Side-chain edits in a nanobody against a PilZ domain-containing protein

The target is a PilZ domain-containing protein from Microbacteriaceae, possibly a single domain of the full chain. The site considered here is a surface made of beta strands and loops.

Target sequence: MTTTRPDEIRPDKATPTEPLAYPVPFLFDRSAPPRYRLRNASLETLTGIRFSLLGAGSMPVQAPITLGPGETAEIRIHGNDLARSTVLVVRWHRDNGDEYLWRASF

Starting nanobody: DVQLVESGGGLVQAGGSLRLSCAASGFTFSIYIMYWGRQAPGKGREWVSGISGDGSKTAYASSVKGRFTISRDNAKNTLYLQMNNLKPEDTALYYCAKVDLGDGPYDYWGQGTQVTVSS

In silico complex, binder last:
């Protein structure tokens, strides 16, 4: 199994004793553009989930969402050649309140 | 090929107990998150419970918390669901799923085992 790891967002935190790696908890389904689906494949409820694009393309502005284990969000993203030109940035909070970021390729 | 085979379902009176099993083959069982889900007649699929690869972390839907217990035996490649204090609304086809963290919308699922709870 190949997995990726999200970046942790913690101001002023730099400790070598931080917990073991936290794998990306999402499955990102790219199979039906312009409809994309993001599923929480973890064992915890993820909150404050927000999306943005780096690069070309467009999507509607949306309020932060919450996904419990196994739940799915649909995201409509439009653009030409998103795989070459664009990164989806996913931000969320774990149940302990820490914020994380994942840069998903198309 | 990934195979998941559920068993242990049946007819039981309300208040009773059942233990479901899911025999897994075709993958390294001990490293994957596993889920139990259920589908009642005429309804959509409902997530029931999940367990981490090493068994150290578990989670439950609110409708079953305190009554159901998920566990796994990695030496036997088997996932379990102990269901206590069963209620008629627990009547459903129960299935296990291998959670795949790759691309795509679907996990691998078994055929399911029927649980029917009579009043």
């Amino acid at each position: 199994m190949t997995t990726t790891r999200p970046d942790e967002i913690r101001p002023d935190k730099a400790t070598p004793t931080e917990p073991l790696a936290y794998p990306v908890p999402f499955l990102f389904d790219r199979s039906a553009p312009p409809r994309y689906r993001l599923r929480n494949a973890s064992l915890e409820t993820l909150t404050g989930i927000r999306f943005s694009l780096l690069g070309a393309g467009s999507m509607p502005v949306q309020a932060p969402i919450t996904l419990g284990p196994g739940e799915t969000a649909e995201i409509r993203i439009h653009g030409n050649d998103l795989a070459r030109s664009t990164v989806l940035v996913v931000r969320w909070h774990r149940d302990n309140g820490d914020e994380y970021l994942w840069r998903a390729s198309f | 090929d990934v195979q998941l085979v559920e068993s242990g379902g049946g007819l039981v009176q309300a208040g009773g107990s059942l233990r479901l099993s899911c025999a897994a083959s075709g993958f390294t069982f001990s490293i994957y998150i596993m889920y139990w889900g259920r589908q009642a007649p005429g309804k959509g699929r409902e997530w029931v419970s999940g367990i981490s690869g090493d068994g150290s972390k578990t989670a439950y839907a609110s409708s079953v918390k305190g009554r159901f217990t998920i566990s796994r035996d990695n030496a036997k490649n088997t996932l379990y669901l102990q269901m206590n204090n069963l209620k008629p609304e627990d009547t459903a086809l129960y299935y296990c799923a291998k959670v795949d963290l790759g691309d795509g919308p679907y996990d691998y699922w078994g055929q399911g085992t029927q649980v029917t709870v009579s009043s």

All structures and outcomes here are computed, and none has been tested by experiment.

At the start, nanobody Ile33 and Ala59 rest on target Leu43, and framework Trp47 lies against target Pro69. In the nanobody's third binding loop, CDR3, Val99 and Leu101 meet target Ala41, while Asp103 and Asp107 form salt bridges with target Arg30 and Arg39. Numbering is sequential along each chain. Each step makes one edit to the incumbent, the best design so far, and is judged against it.

We begin in CDR2 with Lys57 to Arg, which is predicted to be tolerated, with no real change. The lysine sits near the like charge of target Arg94, whereas the arginine, in a shifted pose, forms a salt bridge with target Asp95. The more attractive pairing brings no clear benefit, so Lys57 stays.

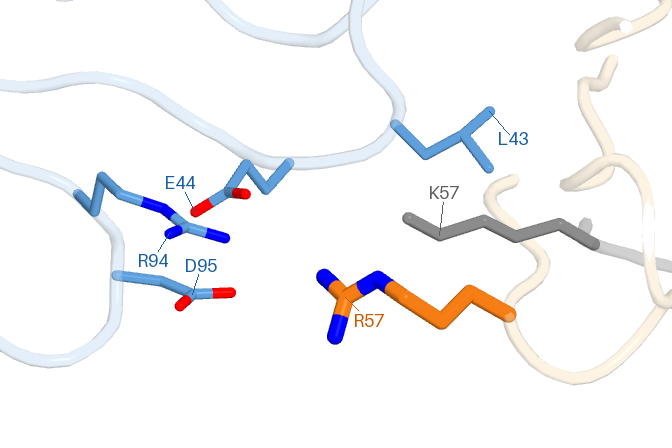
Lys57 to Arg, with the old side chain in gray, the new one in orange, and target Leu43, Glu44, Arg94 and Asp95 in blue. Dashes in these pictures mark polar contacts in a single prediction; the discussion ignores those that don't recur across predictions.

Pro105 to Ala, in CDR3, is predicted to stabilize the complex and is kept. Proline lies against target Asp29, while alanine only grazes target Leu27. The nanobody repositions, however, so that its Leu101 reaches target Pro25 and its Gly102 makes a backbone hydrogen bond with target Val24. Removing the proline ring may free the loop to fit better.

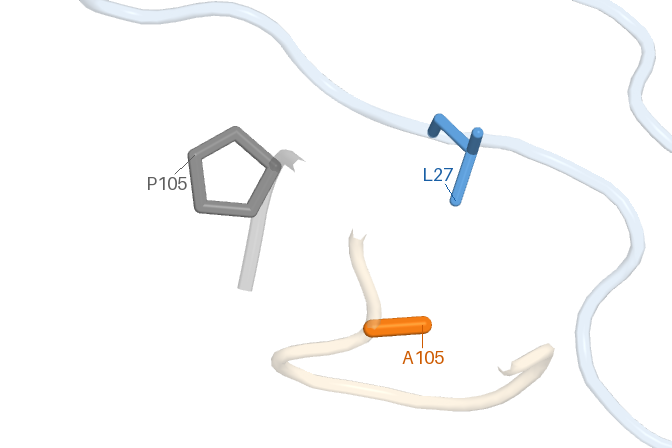
Pro105 to Ala beside target Leu27, with the old binder laid onto the new pose.

Leu101 to Phe, in the same loop, comes out ahead in the prediction and joins the incumbent. Leucine touches target Pro23, Pro25 and Ala41, and phenylalanine keeps only Pro23. In the new pose, nanobody Tyr35 trades target Ala41 for a hydrogen bond to Arg39, and nanobody Lys57 bonds to the backbone of target Leu43, although the Val24 bond is lost. The gain may lie in this wider rearrangement.

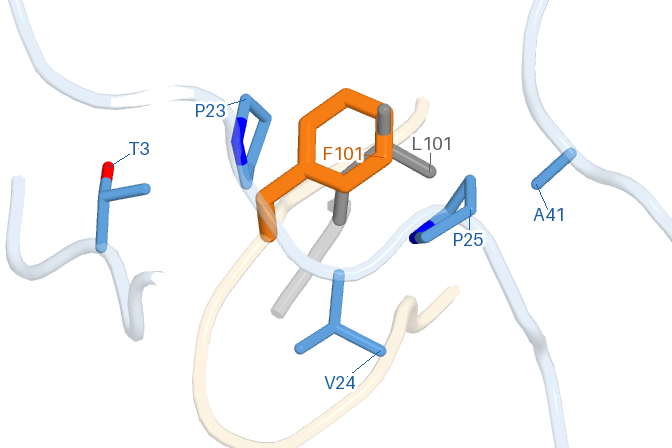
Leu101 to Phe among target Thr3, Pro23, Val24, Pro25 and Ala41.

Asp107 to Asn, also in CDR3, is predicted to be severely damaging. Aspartate rests on target Leu27 and pairs with Arg39, but the neutral amide holds no lasting contact. Nanobody Tyr35 and Lys57 lose their new hydrogen bonds too. Since the two side chains are similar in size, charge is the likely difference.

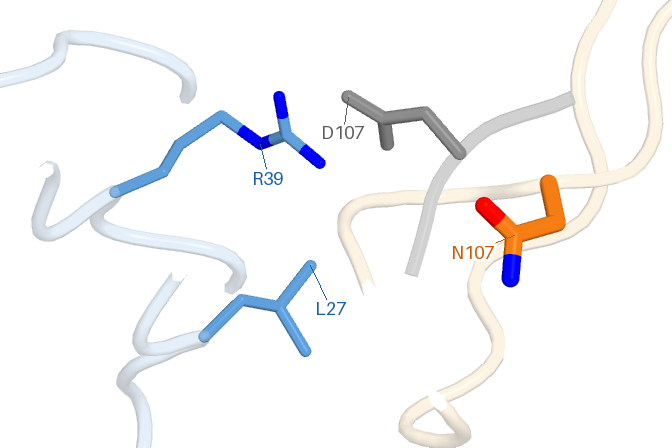
Asp107 to Asn beside target Leu27 and Arg39.

With Ala105 to Ser, the nanobody is expected to be a much weaker binder. In the incumbent, alanine now sits against target Leu27 and shares a backbone hydrogen bond with target Phe26. Serine loses that bond and scarcely reaches Leu27 as the pose moves. A hydroxyl probably suits this nonpolar neighbor poorly.

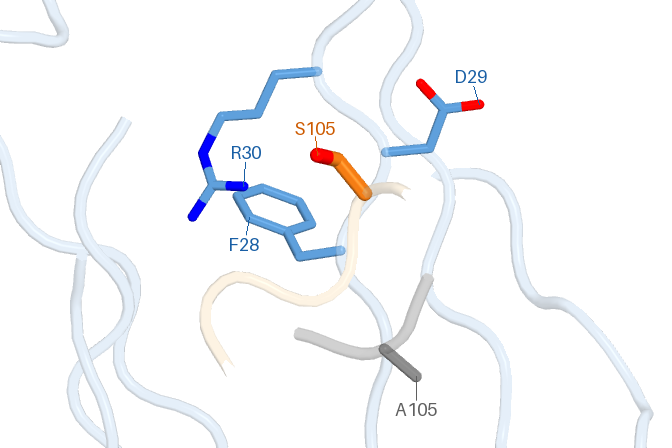
Ala105 to Ser with target Phe28, Asp29 and Arg30, the old binder overlaid on the new pose.

Next door, Gly104 to Val is predicted to destabilize the complex. Glycine lightly brushes target Val24, Phe26 and Trp102. Valine ends up just touching target Arg30 instead, and nanobody Gly102 loses its hydrogen bonds to target Thr4. The loop may need glycine's small size or backbone freedom here.

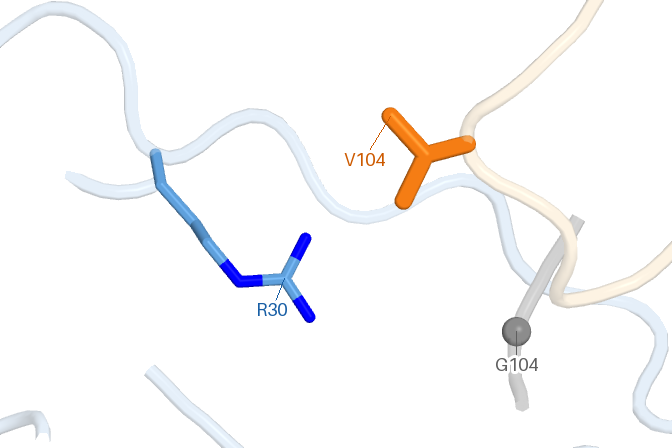
Gly104 to Val near target Arg30, with the old binder laid onto the new pose.

Ala105 to Met comes out far behind in the prediction. The backbone bond to target Phe26 disappears, and contact with target Leu27 becomes marginal. Being nonpolar is evidently not enough, and the long side chain probably cannot fit where a methyl group does.

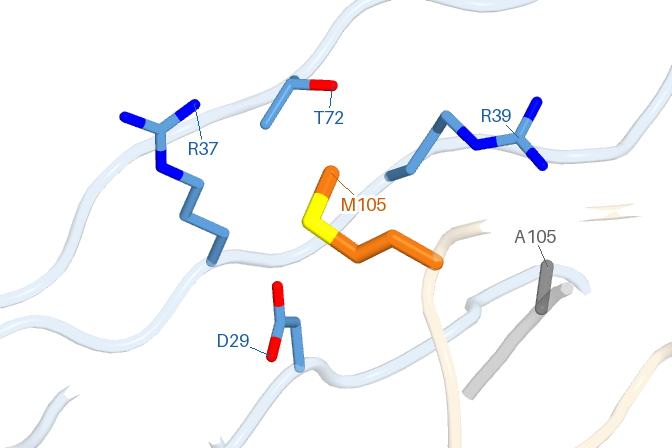
Ala105 to Met with target Asp29, Arg37, Arg39 and Thr72, the old binder overlaid on the new pose.

The next step, Asp107 to Tyr, is expected to give a weaker binder. The ring lies against target Leu27, Arg39 and Ala41, but the salt bridge to Arg39 is gone. Packing may partly compensate for the missing charge, which would explain why tyrosine costs less than asparagine.

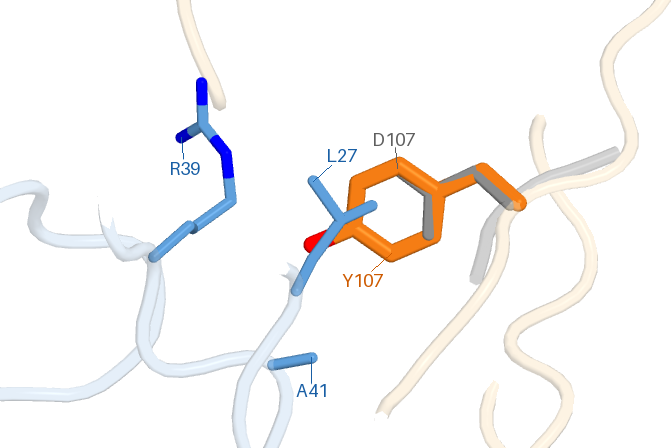
Asp107 to Tyr with target Leu27, Arg39 and Ala41, the old binder overlaid on the new pose.

Asp100 to Met, in CDR3, is predicted to destabilize the complex greatly. Aspartate has no persistent partner on the target, and the methionine variant cannot be placed reliably, so contacts do not explain the loss. One possibility is that aspartate supports the loop's own shape.

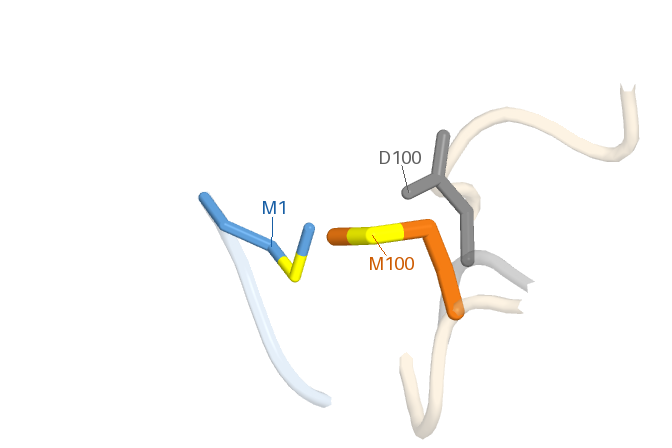
Asp100 to Met with target Met1, the variant laid onto the earlier design's pose.

For Gly104 to Tyr, the prediction is heavily damaging. Tyrosine replaces glycine's faint contacts with packing against target Arg30 and a hydrogen bond to target Ser105. The pose shifts, and the nanobody loses hydrogen bonds to target Thr4 and Leu43. New local contacts apparently fail to repay the disturbance elsewhere.

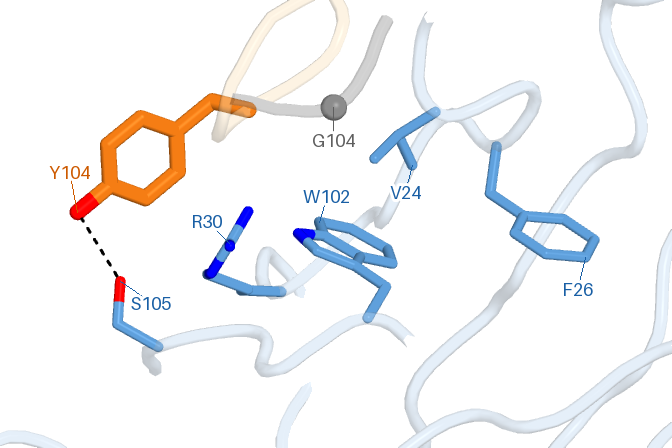
Gly104 to Tyr among target Val24, Phe26, Arg30, Trp102 and Ser105.

Val99 to Leu, early in CDR3, is predicted to be advantageous and is carried forward. In the incumbent, valine only skims target Ala41, whereas leucine packs against it. One extra carbon seems to close a small gap without moving the nanobody.

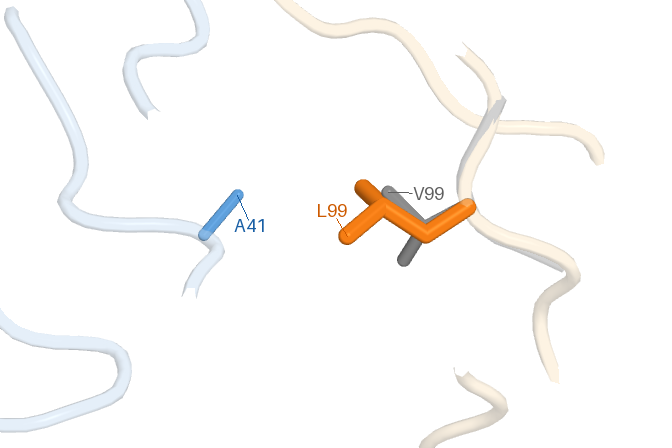
Val99 to Leu beside target Ala41.

Gly102 to Ser falls far behind this incumbent in the prediction. The pose changes, but neither residue has a stable target contact at this stage, so the contacts leave the result unexplained. Glycine may permit a turn in CDR3 that serine disfavors.

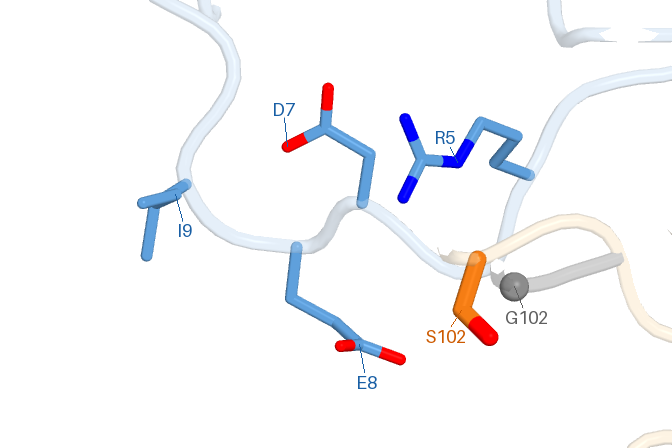
Gly102 to Ser with target Arg5, Asp7, Glu8 and Ile9.

Ala105 to Val is expected to make a weaker binder. Valine touches more of the target, spanning Pro25, Phe26, Leu27 and Ala41, yet lacks alanine's backbone hydrogen bond to Phe26. Serine and methionine lose the same bond, which suggests that it matters more than added packing.

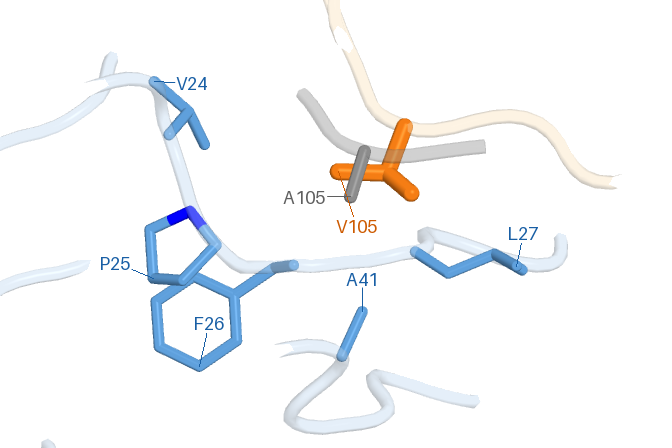
Ala105 to Val among target Val24, Pro25, Phe26, Leu27 and Ala41.

Gly104 to Arg is predicted to destabilize the complex sharply. Arginine bonds to the backbone of target Phe106 but presses against the like-charged target Arg30. Nanobody Asp103 loses its hydrogen bond to target Trp102, and Ala105 its bond to target Phe26. Repulsion may contribute, but neutral valine and tyrosine also fall behind, so the shared cause is probably the loss of glycine.

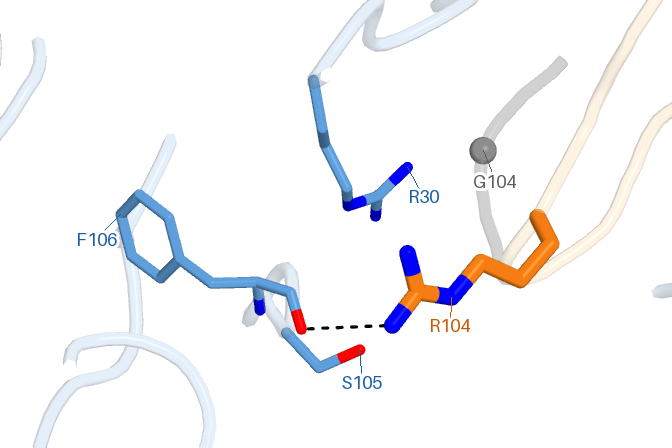
Gly104 to Arg with target Arg30, Ser105 and Phe106, the old binder overlaid on the new pose.

Phe101 to Leu, which restores the starting residue, comes out behind in the prediction. Phenylalanine by now covers target Pro23 and Val24, while leucine, in a shifted pose, meets only Pro23. Both comparisons at this position favor the ring, perhaps for the pose it supports, and Phe101 stays.

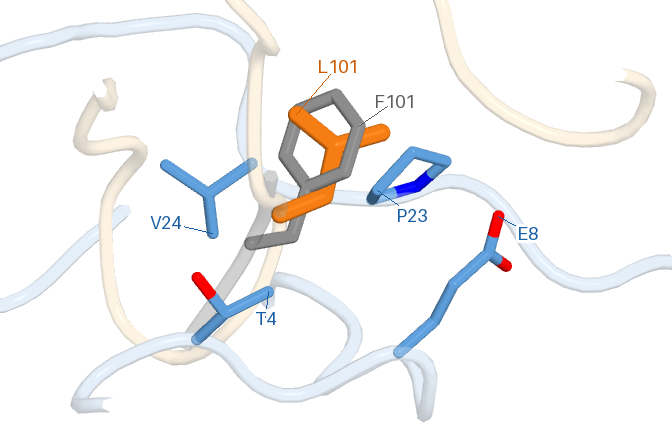
Phe101 to Leu with target Thr4, Glu8, Pro23 and Val24.

In CDR1, Ile33 to Gln is predicted to stabilize the complex and is kept. Glutamine preserves isoleucine's contact with target Leu43 and adds a hydrogen bond to the backbone of target Ala41, which nanobody Phe101 now also touches. Glutamine's carbon stem and polar tip seem well matched to a nonpolar side chain beside accessible backbone.

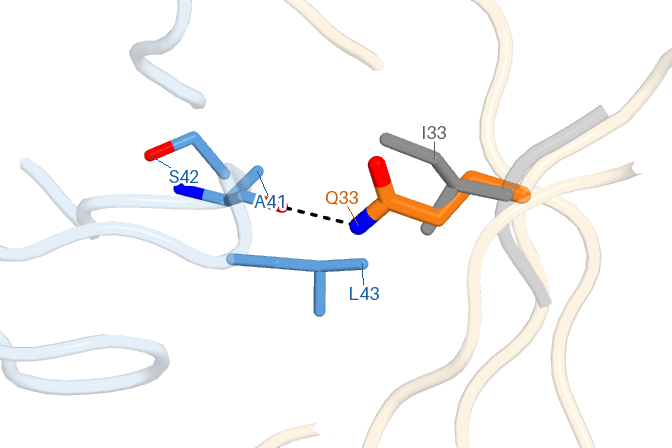
Ile33 to Gln beside target Ala41, Ser42 and Leu43.

The best design overall carries Pro105 to Ala, Leu101 to Phe, Val99 to Leu and Ile33 to Gln. It is expected to be a much stronger binder than the start, and its interface is modeled with confidence.

Final nanobody: DVQLVESGGGLVQAGGSLRLSCAASGFTFSIYQMYWGRQAPGKGREWVSGISGDGSKTAYASSVKGRFTISRDNAKNTLYLQMNNLKPEDTALYYCAKLDFGDGAYDYWGQGTQVTVSS

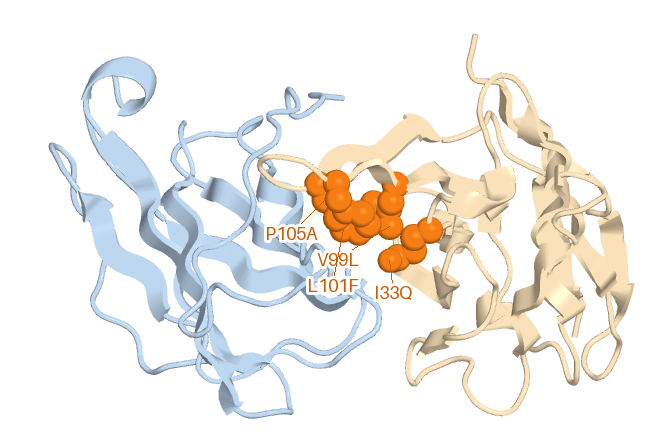
The final complex, with the target in pale blue, the binder in pale orange and the side chains that differ from the start as orange spheres.

Against this target, the predictions favor an interface carried mainly by CDR3. They prefer leucine at nanobody position 99 to reach target Ala41, an aromatic ring at 101 over target Pro23, Pro25 and Ala41, and a small, nonpolar alanine at 105 that rests on target Leu27 while its backbone pairs with Phe26. Outside that loop, they favor glutamine at 33, which both packs and hydrogen bonds. Nanobody Asp103 bonds to target Trp102, and nanobody Trp47 and Ala59 cover target Pro69, though no step tests these three.

The predictions also favor keeping aspartate at nanobody position 107, although the final model shows only its packing on target Leu27 and no salt bridge to Arg39. They argue against larger or polar side chains at 105, bulk in place of Gly104, and assuming that Asp100 or Gly102 is free to change because it lacks target contacts. Added contacts are favored most plainly when they leave the loop's backbone pairing with the target intact.